# Mutating a minibinder against 5-hydroxyisourate hydrolase

The binder covers a surface of 5-hydroxyisourate hydrolase formed by the strands near the enzyme's C-terminus and their neighbouring loops. This patch mixes aromatic and aliphatic side chains with small polar ones.

Target sequence: MGLSTHVLDTMHGGPAAGMEVALFTTEGDAATLVRRFTLNADGRSDGPLYDNSTLKTGTYRLVFDVAGYFKARGVALPEPNFLNKVSLDFGVAHADQHYHVPLLVSPWSYSTYRGS

Starting binder, 79 residues: SAFTEREAARLVIRHLRALLATREEEHDRGESVEVTSVLGLYVGGRSEVRTIEADIPADDINPFRRRVNRAIRQYQALL

Predicted starting complex, target first:
């Protein structure tokens, strides 16, 4: 099964187009970069981050450049902003399942959950 | 032009309302959801980071709704 993400900008009420994101595999305190990508106009990656045949059981990290995104939108932020990057560490226990990891974010808050 | 405590609280409230609306729509479509953390922000003064943690059974969103509405009221008190 695959891995996907979707980011909603809850300050402006739309997708977080243009946000920079990095995906890592992790082991203990170590992280290995898999790829960097920029969210498209729908606030998603272009295509799945892993397709159905390549996702493996293990632990992962998504790192979202939230402060960079809001600065690019012209939002005046404190320096440094409280939410700078948002990191989501999650586990894939069943590689035969799809994992959707959305982020809802504003300059002052974020939410995540496992979606569908 | 830093955010005042009130301006930050308004954004958190808007965020929590968007979260609730999104989760209610997913629930109405019968989508299962594992809820992890909702991180409310530290905004100075009496502000604090808030986490909303709830498991939502596929057929009952009320515990989640209650937790989010409680958080909204806490941030409304900063206005």
């Amino acid at each position: 099964m695959g891995l996907s993400t979707h980011v909603l900008d809850t300050m402006h009420g739309g997708p977080a187009a243009g946000m920079e994101v990095a995906l890592f595999t992790t082991e203990g305190d170590a992280a290995t970069l898999v790829r960097r990508f920029t969210l498209n106009a729908d606030g998603r990656s272009d295509g799945p981050l892993y397709d159905n045949s390549t996702l493996k059981t293990g632990t992962y990290r998504l790192v979202f450049d939230v402060a960079g995104y809001f600065k690019a939108r012209g939002v005046a932020l404190p320096e440094p902003n409280f939410l700078n990057k948002v990191s989501l560490d999650f586990g894939v226990a069943h590689a035969d399942q799809h994992y959707h990891v959305p982020l809802l974010v504003s300059p002052w808050s974020y939410s995540t959950y496992r979606g569908s | 032009s830093a955010f005042t405590e009130r301006e930050a609280a308004r954004l958190v409230i808007r965020h929590l309302r968007a979260l609730l609306a999104t989760r209610e729509e997913e629930h109405d479509r019968g989508e299962s959801v594992e809820v992890t953390s909702v991180l409310g922000l530290y905004v100075g003064g009496r502000s604090e980071v808030r986490t909303i943690e709830a498991d939502i059974p596929a057929d009952d969103i009320n515990p989640f709704r209650r937790r989010v509405n409680r958080a909204i009221r806490q941030y409304q008190a900063l206005l």

At the outset, the binder's first helix lies across target T10, M11, L104, S111 and Y113, while its first two strands reach target F82. All structures and outcomes here are model-based predictions, and none has been tested by experiment. Each trial mutates the template, meaning the best design so far, and is judged against it.

## Trial 1

Does R23→V confer improved recognition of the target?

Result: Yes, predicted recognition improves greatly. In the first helix, R23 rests against target Y113, whereas valine makes no lasting contact. Binder T22 now meets Y113, and binder E26 and E31 settle against target G115 and S116. E26 loses its hydrogen bond to Y113, and binder L19 leaves target L104. Removing the long, charged arginine may let its neighbours fit the target's tail better. This variant becomes the template.

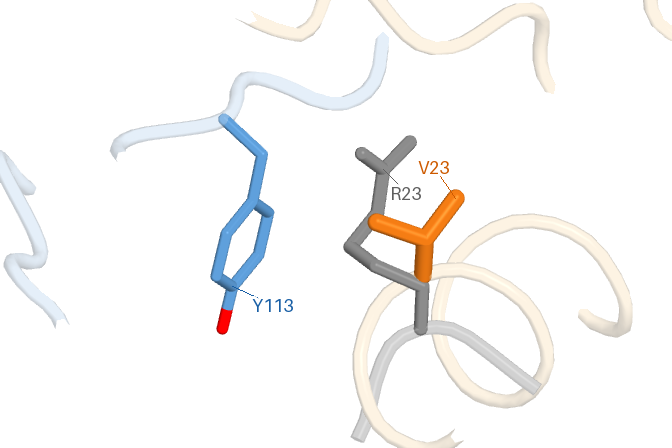
R23→V beside target Y113, with the old side chain gray, the new one orange and the target blue. Throughout, dashed lines are the polar contacts of just the one model drawn; the text follows the consensus of the predictions, so the two can differ.

## Trial 2

Does L19→K make this a better or a worse binder?

Result: A far worse binder, by prediction. The helical L19 lies against target S111, and the lysine variant cannot be placed reliably on the target. A plausible cause is the cost of burying a charge where leucine sits. The template keeps L19.

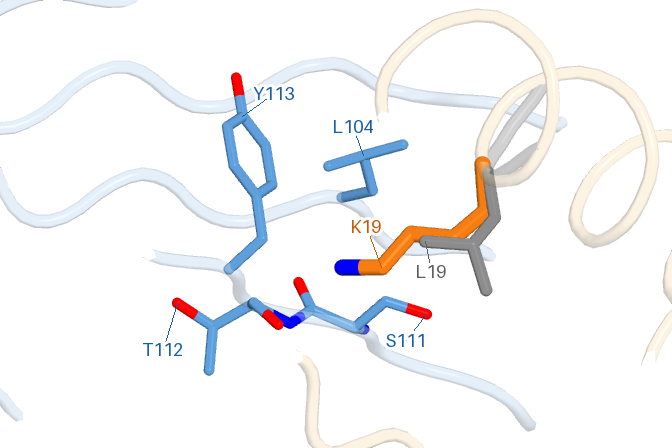
L19→K, laid onto the template's pose, with target L104, S111, T112 and Y113.

## Trial 3

Relative to the template, is the variant with L11→Q and E34→D a tighter or a looser binder?

Result: Looser, as modelled. The helical L11 touches target M11, P107 and W108, but the polar glutamine retains only M11. In the first strand, D34 preserves the backbone hydrogen bond to target R114, and binder V33 gains contact with target Y113. Lost hydrophobic packing at position 11 is the likelier cause, although the mutations are not separated. Neither is kept.

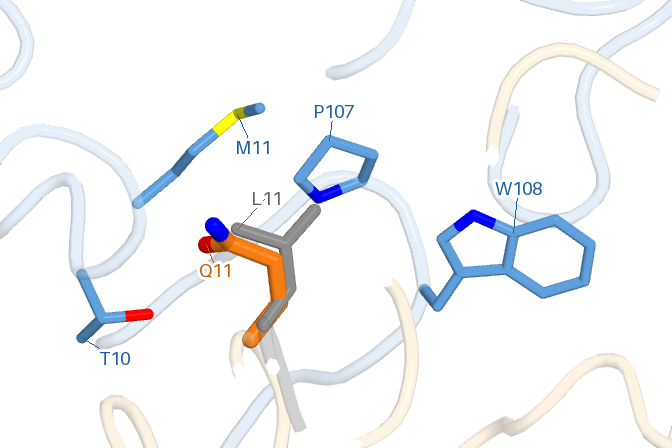
L11→Q with target T10, M11, P107 and W108.

## Trial 4

Is the V33→Y variant a weaker or stronger partner for the target?

Result: Apparently neither, in the prediction. V33, in the first strand, only grazes target Y113 and R114, while tyrosine lies against both and G115. The backbone of binder G40 gains a hydrogen bond to target S109, but binder E26 and E31 lose their packing with target G115 and S116. Gains and losses may cancel, and V33 stays.

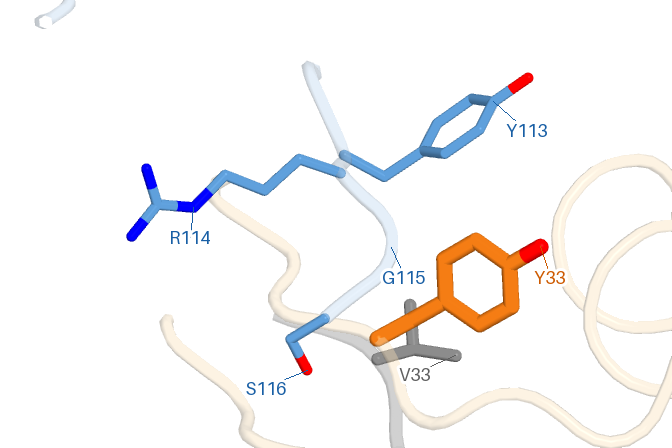
V33→Y with target Y113, R114, G115 and S116.

## Trial 5

Does S1→I improve recognition of the target?

Result: No; predicted recognition is essentially unaffected. Either residue at the binder's N-terminus merely brushes target A76, so the added hydrophobic surface probably finds little to cover. A new hydrogen bond from the backbone of binder G40 to target S109 brings no evident benefit. The template is unchanged.

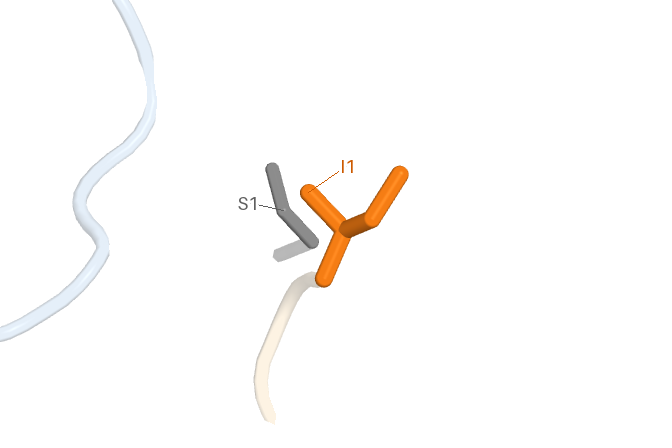
S1→I, with no target residue near enough to be drawn.

## Trial 6

Do T22→H and Y42→P together make a better or a worse binder?

Result: A better binder is predicted. The helical H22 keeps threonine's contact with target Y113 and also reaches L8. In the first strand, P42 keeps tyrosine's contact with target F82 and adds W108. Binder L19 and V23 now meet target L104 and Y113, and binder E26 hydrogen-bonds to the backbone of target G115, though binder S37 loses its packing with target S111. Broader coverage may explain the gain, but neither mutation can claim it alone. Both enter the template.

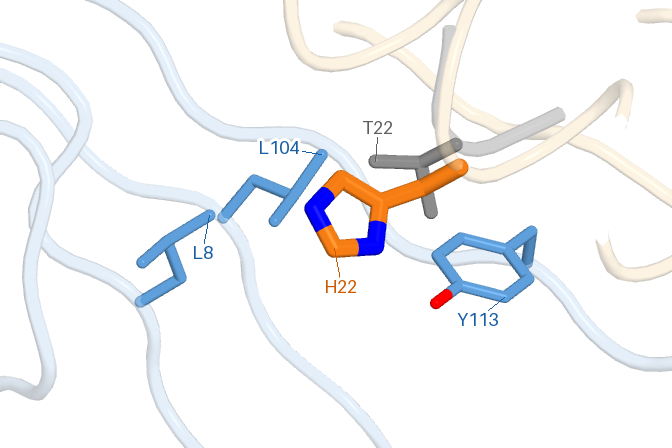
T22→H with target L8, L104 and Y113.

## Trial 7

Compared with the template, does the variant with L19→F and L39→R bind more tightly or more loosely?

Result: Far more loosely, by prediction. Binder L19 nestles against target L104 and S111, while L39, in the first strand, skims target W108 and S109. The variant has no dependable bound structure from which to read contacts. Phenylalanine may crowd the leucine's space, arginine may bring an unwelcome charge, or both. Both are discarded.

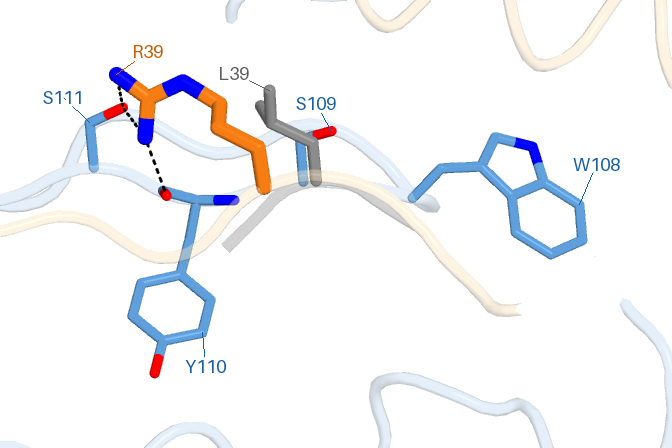
L39→R with target W108, S109, Y110 and S111.

## Trial 8

Is the variant with V38→I and G40→E a weaker or stronger partner?

Result: Weaker, the prediction suggests. These strand positions keep their backbone pairing with target Y110 and W108, and both larger side chains now reach target F82. Binder S37 and L39 also gain contacts. However, position 40 loses its hydrogen bond to target S109, and binder A8 and A18 leave target W108 and T10. Extra bulk, or a carboxylate beside an aromatic ring, may disturb the fit. Neither mutation is retained.

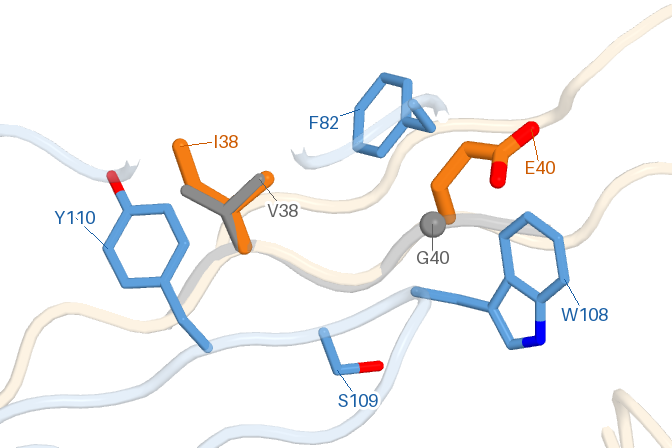
V38→I and G40→E with target F82, W108, S109 and Y110.

## Trial 9

Do E31→H and L39→F confer improved recognition?

Result: No; computed recognition stays about level. The loop residue E31 touches target S116, and histidine adds G115. F39 turns leucine's glancing contact with target S109 into a firmer one, and binder H22 reaches target L104. Binder E26, though, loses its hydrogen bond to the G115 backbone, possibly offsetting these additions. The template stands.

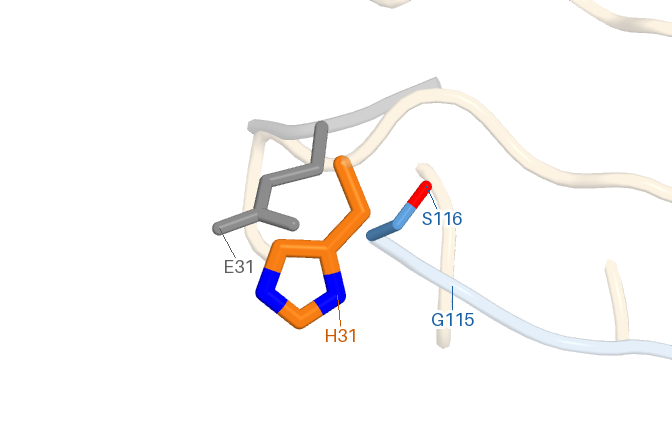
E31→H with target G115 and S116.

## Trial 10

Does L39→F alone give a better or a worse binder?

Result: Neither; it is predicted to stay comparable. Phenylalanine again leans on target S109, which leucine only skims, and binder H22 and S37 gain packing with target L104 and S111. The ring seems to be accommodated, but added contacts need not improve a design. L39 stays.

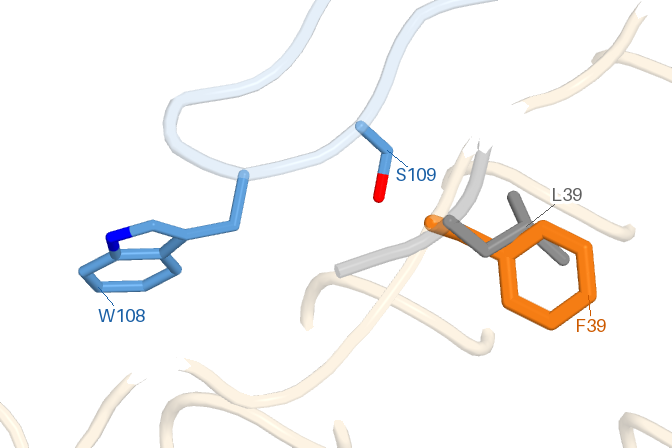
L39→F with target W108 and S109.

## Trial 11

Relative to the template, is the S32→A variant tighter or looser?

Result: Neither; expected affinity roughly matches the template's. Like serine, alanine in this loop hydrogen-bonds to target S116 through its backbone, which suggests that the hydroxyl is dispensable. Binder L11 loses contact with target W108 at no apparent cost. The mutation is not carried forward.

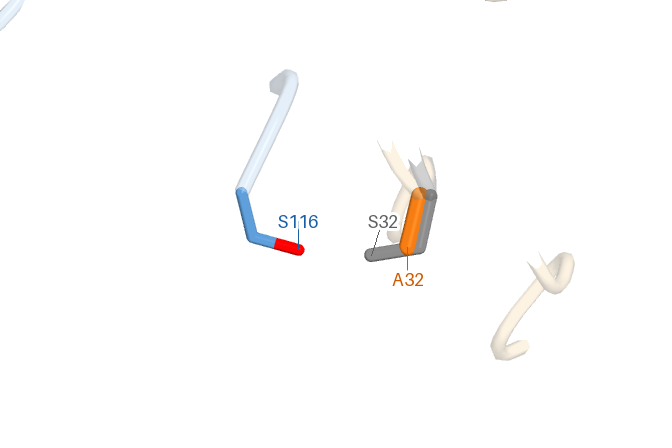
S32→A with target S116.

## Trial 12

Is the variant with S37→D and V38→A a weaker or stronger partner?

Result: Much weaker, it appears from the prediction. D37 still hydrogen-bonds to target S111 and now presses against it, while A38 retains both backbone pairing and packing with target Y110. Binder R14 loses its hydrogen bond to the backbone of target T10, and binder A18 loses contact with T10. The contacts hardly explain so large a drop; a partly buried charge or thinner cover over Y110 might. Neither mutation is kept.

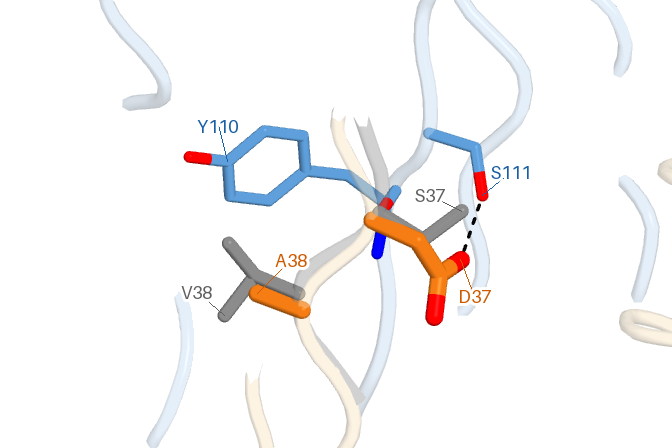
S37→D and V38→A with target Y110 and S111.

## Trial 13

Does H15→N improve recognition of the target?

Result: No; modelled recognition is about the same. The helical H15 hydrogen-bonds to target T10 and S111 and touches T10, L104, V105, S109 and Y110. Asparagine keeps both bonds and adds one to the L104 backbone, but packs only against S109. Elsewhere, gains at binder A2, F3 and L19 accompany losses at binder L11, R14 and A18. Hydrogen bonding may matter more here than the ring does. H15 remains.

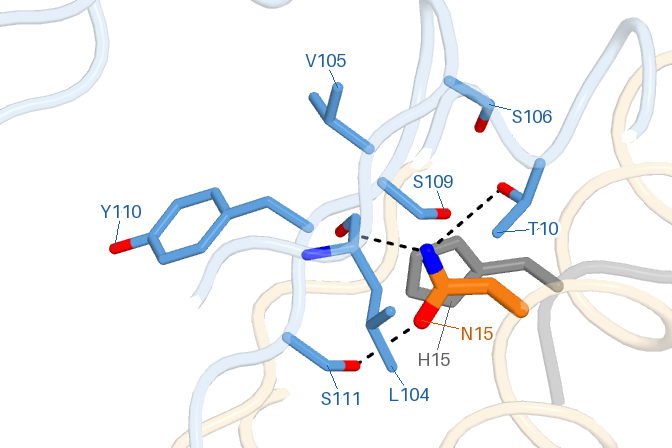
H15→N with target T10, L104, V105, S106, S109, Y110 and S111.

## Trial 14

Do S1→I and P42→Y turn the template into a better or a worse binder?

Result: A worse binder, as computed. Position 1 still only brushes target A76, and tyrosine, like proline, touches target F82 and W108. Binder L11 and A18 lose target W108 and T10, while binder S37 gains packing with target S111. Since S1→I is neutral on an earlier template, suspicion falls on losing proline, whose rigid ring may set the local backbone shape. The template is unchanged.

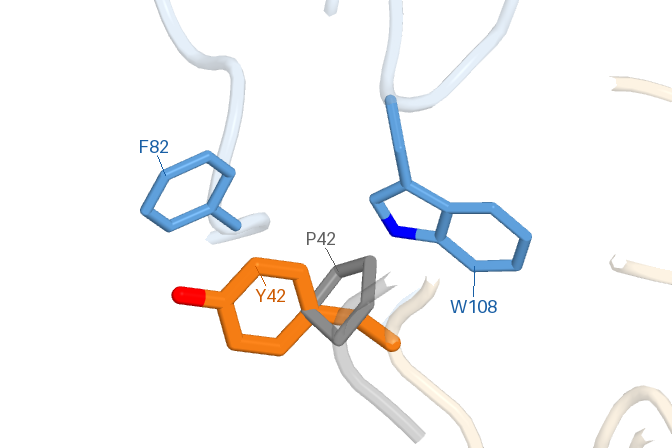
P42→Y with target F82 and W108.

## Trial 15

Against the template, is the variant with T36→K and P42→I tighter or looser?

Result: Looser, according to the prediction. In the first strand, K36 preserves threonine's backbone pairing with target T112. I42 touches target W108 but loses F82, while binder A2 and S37 gain packing with target A76 and S111. This again fits a preference for proline at position 42, although lysine could contribute. Both mutations are dropped.

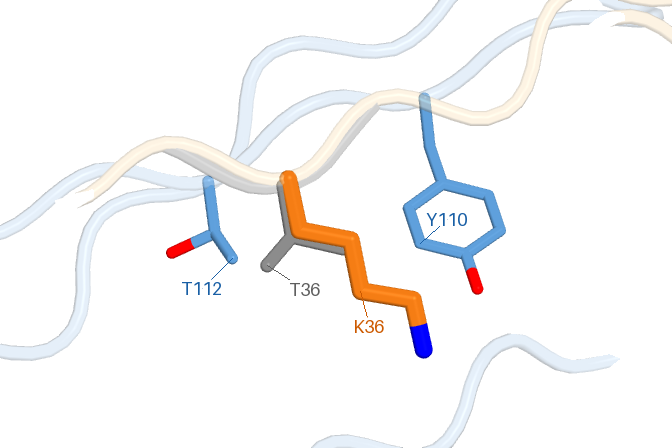
T36→K with target Y110 and T112.

## Trial 16

Is the S47→V variant a weaker or stronger partner for the target?

Result: Stronger, the prediction indicates. S47, in the second strand, scarcely reaches target F82, whereas valine sits against it. A branched hydrophobic side chain suits both a strand and an aromatic neighbour, which probably outweighs the loss of contact between binder A8 and L11 and target W108. This variant becomes the template.

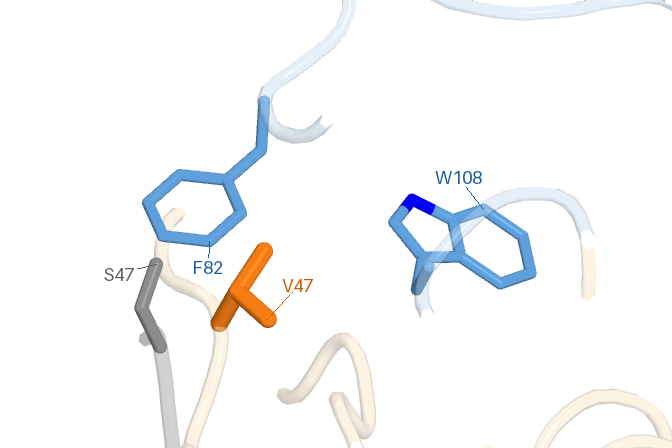
S47→V with target F82 and W108.

## The best design

The best design of the series carries T22→H, R23→V, Y42→P and S47→V. It is predicted to be far better than the start, and its interface is modelled with confidence.

Final sequence: SAFTEREAARLVIRHLRALLAHVEEEHDRGESVEVTSVLGLPVGGRVEVRTIEADIPADDINPFRRRVNRAIRQYQALL

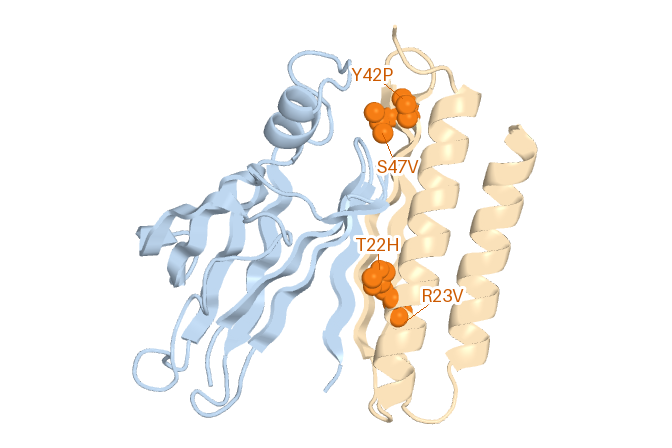
The final complex, with the target pale blue, the binder pale orange and side chains that differ from the start as orange spheres.

## What this target wants

The predictions favor a binder that pairs backbone to backbone with the target's C-terminal stretch, with binder positions 32, 34, 36, 38 and 40 meeting target S116, R114, T112, Y110 and W108. Pairing alone seems insufficient, since it survives in poorer variants. The favored side chains along this strand are small and uncharged at S37, V38 and G40.

On the binder's helix, the predictions favor leucine at 11 against target M11 and P107, a hydrogen-bonding histidine or asparagine at 15 for target T10 and S111, and leucine at 19 against target L104 and S111. Near target Y113 they prefer compact valine to arginine at binder position 23. Histidine at 22 belongs to the best design, though its own contribution is not isolated. Around target F82 and W108, they favor binder V47 and probably P42.

The clearest things to avoid are lysine at binder position 19 and arginine at 23. Paired mutations also caution against a polar residue at 11, an aromatic one at 19, and charges at 37, 39 or 40. Binder positions 1, 31, 32 and 33 tolerate the mutations tried, as 39 tolerates phenylalanine, without predicted gain.